User: The target is a LuxR family transcriptional regulator from a species of Enterorhabdus.

Target sequence: MLGEIGSQAEAGASTAGSADQLRLQCEAIANTYLLSKREAEVMFFLARGFKSSYVQEKLYVSEGTAKTHIRHIYRKLDVHSQQQLMRLVGTVEL

Starting nanobody, numbered sequentially along the chain: EVQLVESGGGLVQAGGSLRLSCVASGILVNLARMAWYRQPPGNERDWVATIWLRTLEYADSVKGRFTVSRDNAKNTLYLQMNSLEPEDTATYYCWDRVRRIWGQGTLVTVSS

A model of the two together, with the target as the first chain:
């Protein structure tokens, strides 16, 4: 059971485990800094390297709305770039 | 919800040392914007120290004597107080800046 789960889960868990860990890291940040539900969703896209245009497409929001969410996220987290955001997320110990 | 619980206060002679703990729940101390404050008897709460990520700041009155640290595995913030003076007598509180939540406080009494 563990061997079989480990084999499939290891390949999927490596990919899914990284995504699961990143999601949990982002949730911890959102809780710590009181991001809104929408801001948390946007932040999770940003943490995965997606840009404003992808956020606009996936969340069905205008460029202005997306940029406003991103600006608020950056202010709440005291970061000034997506690179800084990704570094912050990477420091979260679960 | 976030809860903060301070401990480690007590009676200590001048020149002594004491280590306070603040156990947090509902928030990660390694991410939170946290601070230590103290309230001397009959006075307002005074800022002691701030910790946020890798940034540490101290009030002038405690620099060189007090050190803030964290134990992430225990989700605990510490205040190491050395070379204590009677003027350090106060109830010590940890504080979460974002939620503006205080712990219950722990009393430190420094006798001369």
């Amino acid at each position: 059971m563990l061997g079989e789960i480990g084999s499939q889960a290891e390949a999927g868990a490596s990919t899914a485990g990284s995504a699961d860990q990143l999601r949990l890291q982002c949730e911890a940040i959102a809780n710590t800094y009181l991001l809104s539900k929408r801001e948390a969703e946007v932040m999770f896209f940003l943490a995965r390297g997606f840009k404003s245009s992808y956020v606009q497409e996936k969340l069905y929001v205008s460029e202005g709305t997306a940029k406003t969410h991103i600006r608020h996220i950056y202010r709440k987290l005291d970061v000034h770039s997506q690179q800084q955001l990704m570094r912050l997320v990477g420091t979260v110990e679960l | 919800e976030v809860q903060l619980v301070e401990s480690g206060g007590g009676l200590v002679q001048a020149g002594g040392s004491l280590r306070l703990s603040c156990v947090a729940s509902g928030i990660l101390v390694n991410l939170a914007r946290m601070a230590w404050y103290r309230q001397p008897p009959g006075n307002e709460r005074d800022w002691v120290a701030t910790i946020w990520l890798r940034t540490l700041e101290y009030a002038d009155s405690v620099k060189g004597r007090f050190t803030v640290s964290r134990d992430n595995a225990k989700n605990t913030l510490y205040l190491q107080m050395n070379s204590l003076e009677p003027e350090d007598t106060a109830t010590y509180y940890c504080w979460d800046r974002v939620r503006r939540i205080w712990g219950q406080g722990t009393l430190v009494t420094v006798s001369s």

All structures and outcomes here are computed rather than measured, so real binding may differ.

Would threonine in place of the binder's Leu28, glutamine in place of Asn30 and phenylalanine in place of Arg99 be a step backward?

Model: Yes, predicted binding worsens. Neither design settles into a reliable pose, so contacts cannot explain these CDR1 and CDR3 substitutions. The starting design remains the incumbent.

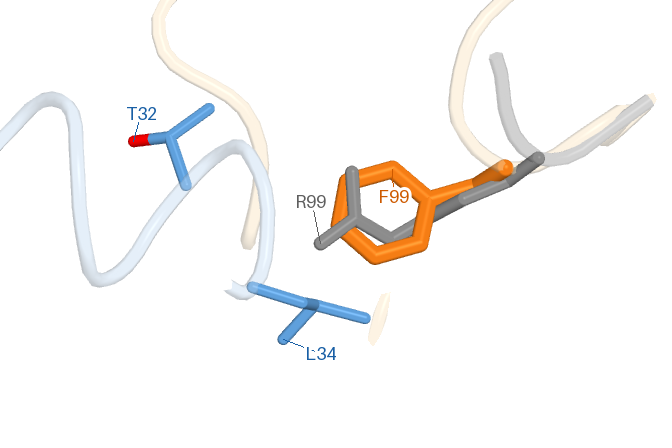
Phenylalanine in place of Arg99 near target Thr32 and Leu34, with the old binder laid onto the new pose, the old side chain gray, the new orange and target residues blue. Only one of the repeated predictions is pictured each time, with dashes for its possible hydrogen bonds; some don't hold up in repeat predictions, and the text doesn't count them.

User: Should I prioritize isoleucine in place of Leu31, with lysines in place of Arg54 and Arg100?

Model: Yes, predicted binding rises, and this becomes the incumbent. A credible pose appears, with CDR1's Ile31 nestling against target Ile29, Thr32 and Val92 while its backbone hydrogen-bonds to Tyr33. Neither lysine holds a steady contact. A branched hydrophobic side chain plausibly suits this largely nonpolar patch, though the three substitutions are not separated.

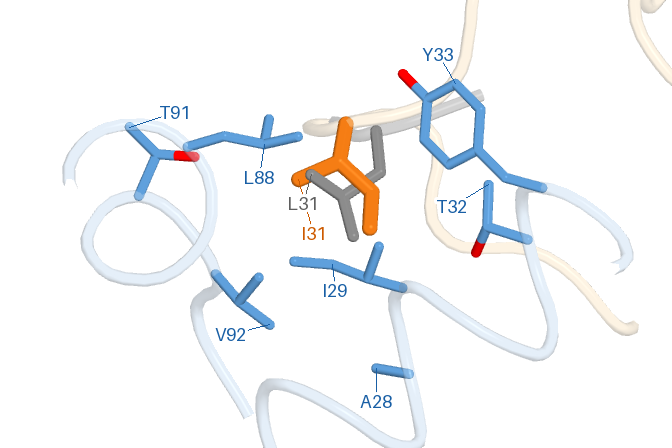
Isoleucine in place of Leu31, near target Ile29, Thr32, Tyr33 and Val92.

User: How does binding shift, if at all, with proline in place of Gly26 and arginine in place of Trp52?

Model: It shifts sharply downward in the prediction, and the pose becomes uncertain. In the incumbent, Gly26's backbone hydrogen-bonds to target Asn31, while CDR2's Trp52 hydrogen-bonds to target Tyr33 and rests against Asp78. Proline restricts the backbone and arginine removes a broad aromatic surface, so either could be responsible.

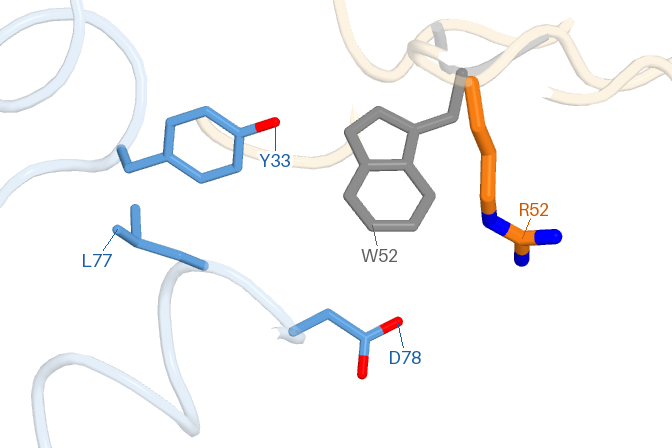
Arginine in place of Trp52, laid onto the earlier pose near target Tyr33, Leu77 and Asp78.

User: Is the variant with just glutamine in place of Asn30 expected to keep, gain or lose binding?

Model: It is likely to gain binding, and becomes the incumbent. Asn30 hydrogen-bonds to the backbone of target Thr91; glutamine, one carbon longer, also reaches that of Glu93. Binder Leu28 adds a backbone hydrogen bond to target Thr32, and Ile31 now leans on target Tyr33. The extra reach seems to seat CDR1 better, although binder Arg33 loses its salt bridge to target Asp78.

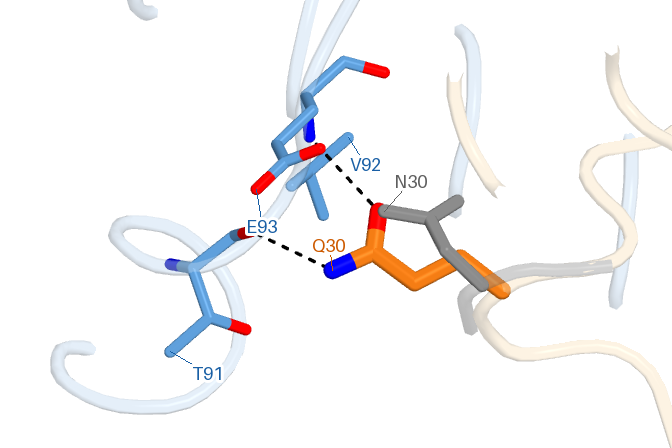
Glutamine in place of Asn30, near target Thr91, Val92 and Glu93.

User: Would isoleucine in place of Leu28, threonine in place of Ile31 and histidine in place of Ala32 set the binder back?

Model: Yes, predicted binding worsens greatly, with no dependable pose left. In the incumbent, Leu28 lies against target Ala28, Ile31 against target Ile29, Thr32 and Tyr33, and Ala32 only grazes target Thr32. A polar threonine may suit Ile31's patch poorly, but the other substitutions could also contribute.

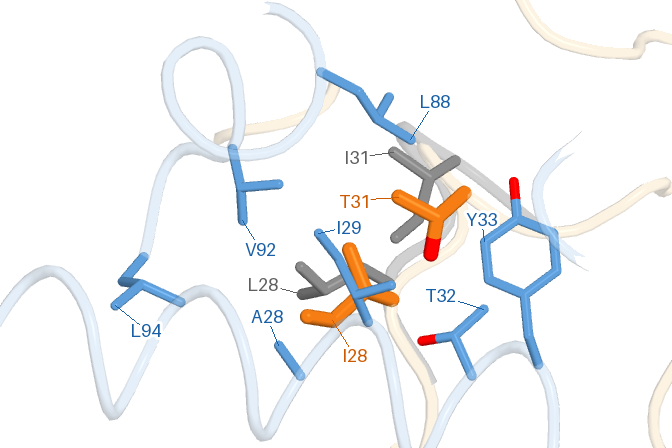
Threonine in place of Ile31 and isoleucine in place of Leu28, laid onto the earlier pose near target Ala28, Ile29, Thr32 and Tyr33.

User: Does histidine in place of Ala32, with asparagine in place of Leu53, deserve priority?

Model: No, expected binding falls steeply and the pose is unresolved. Both original residues make only glancing contact, Ala32 with target Thr32 and CDR2's Leu53 with target Tyr33 and Leu88. Histidine may crowd the interface, or asparagine may sit badly beside nonpolar groups. Both variants with His32 fare badly, but neither isolates it.

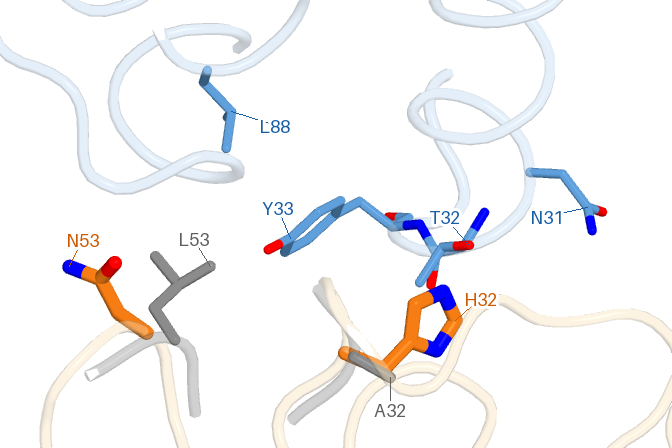
Histidine in place of Ala32 and asparagine in place of Leu53, laid onto the earlier pose near target Thr32, Tyr33 and Leu88.

User: Which way does binding move with asparagine in place of Arg33?

Model: It hardly moves in the prediction, so the incumbent stays. This CDR1 arginine only brushes target Tyr33, Lys76 and Asp78, and asparagine makes no lasting contact. With its salt bridge already gone, the arginine apparently contributes little.

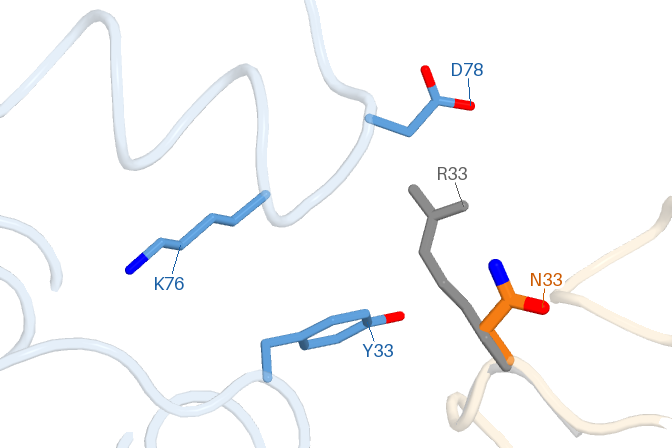
Asparagine in place of Arg33, near target Tyr33, Lys76 and Asp78.

User: With threonine in place of Leu28 and leucine in place of Met34, is binding kept, gained or lost?

Model: A gain is predicted, and both substitutions join the incumbent. Thr28 keeps the backbone hydrogen bond to target Thr32 but gives up the packing against Ala28. Binder position 34 has no steady target contact either way, and Gly26 and Arg99 each lose a hydrogen bond to target Asn31. The contacts do not explain the improvement.

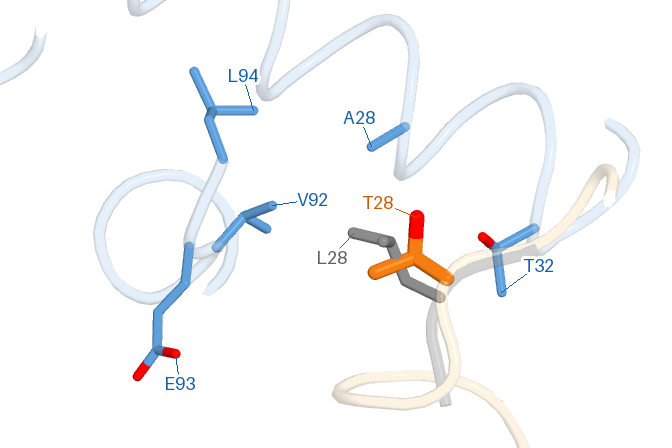
Threonine in place of Leu28, near target Ala28 and Thr32.

User: Would alanine in place of Thr28 and glutamine in place of Arg99 be a step backward?

Model: Yes, modelled binding worsens. Alanine preserves the backbone bond to target Thr32. Like arginine, Gln99 lies against target Leu34 and hydrogen-bonds to Asn31's backbone, and it adds a bond to Thr32's backbone. Framework Asn72 also gains packing on target Glu93. These contacts give no clear reason for the decline.

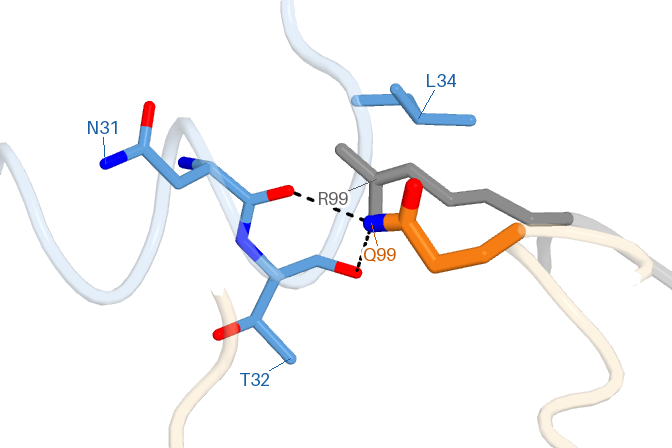
Glutamine in place of Arg99, near target Asn31, Thr32 and Leu34.

User: Should I prioritize arginine in place of Thr28 with valine in place of Ile31?

Model: No, predicted binding falls a long way. Arg28 adds packing on target Ala28 and a hydrogen bond to Glu93's backbone, while binder Asn72 loses its bond to Glu93. Valine, a carbon smaller than isoleucine, still meets target Ile29, Thr32 and Tyr33 but no longer Val92. An underfilled patch is a plausible cause, though arginine may share the blame.

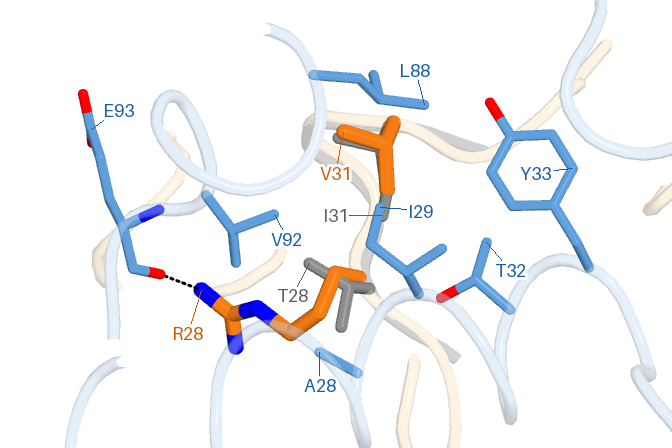
Valine in place of Ile31 and arginine in place of Thr28, near target Ala28, Ile29, Tyr33, Val92 and Glu93.

User: How does binding shift with asparagine in place of Gln30 and tyrosine in place of Trp52?

Model: It is predicted to shift far downward. Asn30 keeps both bonds to the target backbone but loses its packing on Val92. Tyr52 merely skims target Tyr33, Leu77 and Leu88, without tryptophan's hydrogen bond or Asp78 contact. Ile31 also slips off target Tyr33, and the return of binder Arg33's salt bridge does not compensate. Both smaller side chains probably fit less snugly.

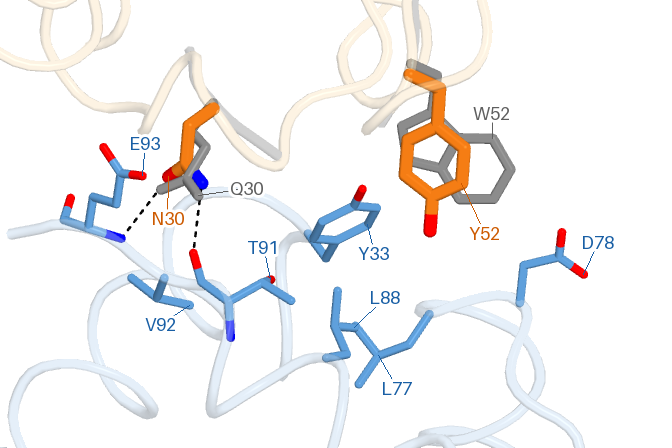
Asparagine in place of Gln30 and tyrosine in place of Trp52, near target Tyr33, Asp78, Thr91, Val92 and Glu93.

User: Would phenylalanines in place of Ile31 and Arg99 keep, gain or lose binding?

Model: A large loss is expected, and the binder adopts a different pose. Phe31 sits against target Ala28, Asn31 and Thr32, away from Ile29, Tyr33 and Val92, and its backbone bond moves from Tyr33 to Thr32. Phe99 still touches target Leu34 but loses the bond to Asn31. The ring at position 31 may be too bulky for isoleucine's site.

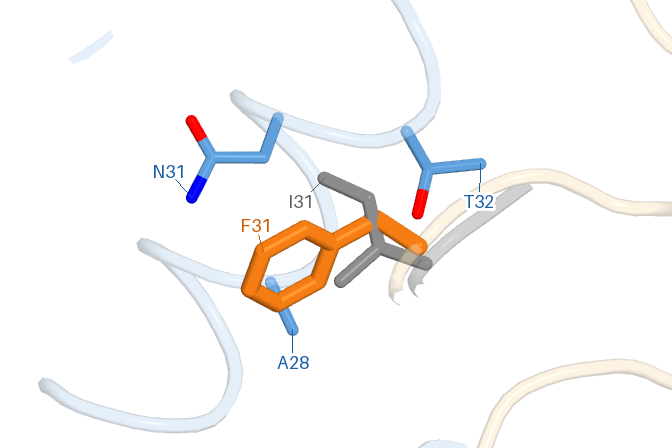
Phenylalanine in place of Ile31 near target Ala28, Asn31 and Thr32, with the old binder laid onto the new pose.

User: Would lysine in place of Thr28 and isoleucine in place of Arg99 be a step backward?

Model: No, in the prediction it is more like standing still, and the incumbent stays. Lys28 keeps the backbone bond to target Thr32 and reaches Ala28 and Glu93's backbone. Ile99 retains the contact with target Leu34 but not the Asn31 bond, and binder Val98 loses its hold on that leucine. Gains and losses may cancel. Since Lys28 makes the same contacts as Arg28, Val31 looks the likelier cause of that earlier drop.

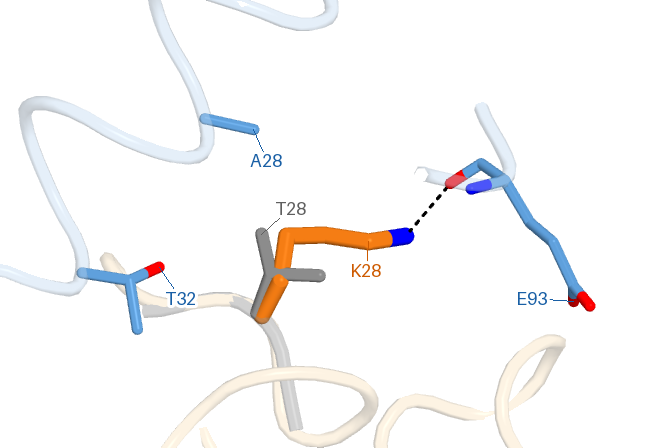
Lysine in place of Thr28, near target Ala28, Thr32 and Glu93.

User: Is leucine in place of Ile31, with glutamate in place of Arg99, worth prioritizing?

Model: No, computed binding falls heavily and no trustworthy pose remains. Leucine matches isoleucine in size but branches farther from the backbone, which may spoil the fit against target Ile29, Thr32, Tyr33 and Val92. Glutamate reverses the charge and cannot donate arginine's hydrogen bond to target Asn31's backbone. Either could matter.

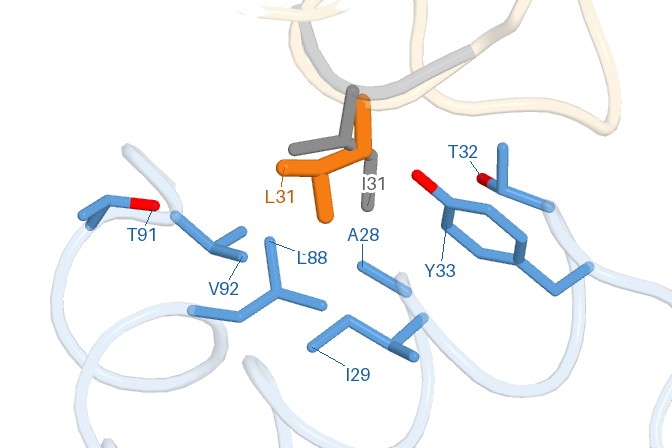
Leucine in place of Ile31, laid onto the earlier pose near target Ile29, Thr32, Tyr33 and Val92.

User: Does binding shift with phenylalanine in place of Ile31 alone?

Model: It shifts strongly downward in the prediction, leaving the pose undefined. This substitution by itself is enough to unsettle the interface that Ile31 forms with target Ile29, Thr32, Tyr33 and Val92. The patch seems to need a particular shape as well as hydrophobicity.

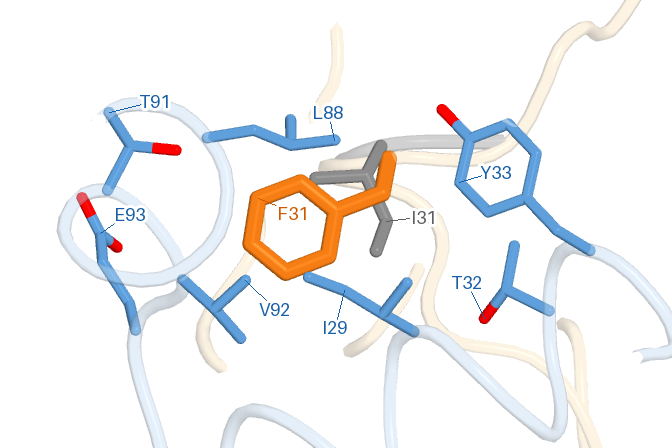
Phenylalanine in place of Ile31, laid onto the earlier pose near target Ile29, Thr32, Tyr33 and Val92.

User: Is binding kept, gained or lost with arginine in place of Gln30, leucine in place of Ile31 and phenylalanine in place of Arg99?

Model: Much is likely to be lost, and no convincing pose emerges. The substitutions disturb Gln30's bonds to the target's Thr91 and Glu93 backbone, Ile31's packing and Arg99's bond to target Asn31 all at once. None is isolated, but every design with Leu31, including the start, lacks a reliable pose.

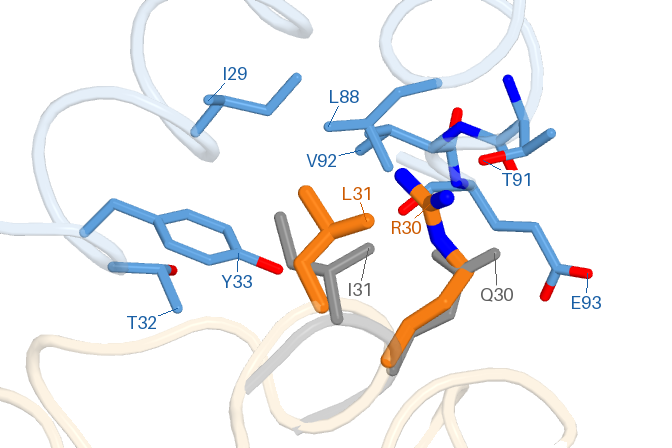
Leucine in place of Ile31 and arginine in place of Gln30, laid onto the earlier pose near target Ile29, Tyr33, Thr91, Val92 and Glu93.

User: Which design is best overall, and what does this target want?

Model: The incumbent, carrying Thr28, Gln30, Ile31, Leu34, Lys54 and Lys100, has a confidently modelled interface and is predicted to bind far better than the start.

Its sequence is: EVQLVESGGGLVQAGGSLRLSCVASGITVQIARLAWYRQPPGNERDWVATIWLKTLEYADSVKGRFTVSRDNAKNTLYLQMNSLEPEDTATYYCWDRVRKIWGQGTLVTVSS

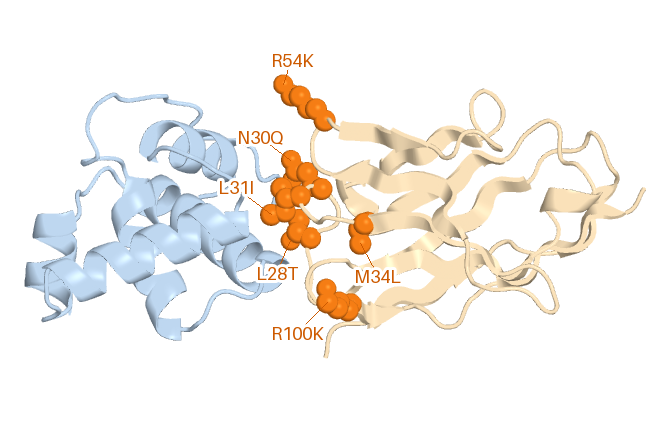
The final complex, with the target pale blue, the binder pale orange and side chains that differ from the start as orange spheres.

The predictions favor an interface centered on CDR1. Binder position 31 wants isoleucine, fitted against target Ile29, Thr32, Tyr33 and Val92. Position 30 favors glutamine, whose amide reaches the backbone of target Thr91 and Glu93. Binder Ile27 rests on target Thr32, and position 28 bonds to it through the backbone, with threonine in the best design and some apparent room for alternatives.

Around this core, the predictions favor keeping Trp52's large ring against target Tyr33 and Asp78, and framework Asn72's hydrogen bond to target Glu93. In CDR3, Val98 and Arg99 cover target Leu34, though Arg99 is replaceable alongside Lys28. Binder Arg33 appears dispensable.

The clearest thing to avoid is phenylalanine at binder position 31. Leucine, valine or threonine there, replacements for Trp52 and histidine at position 32 also look unfavorable, though they appear only in combinations. Extra contacts alone do not reliably improve predicted binding.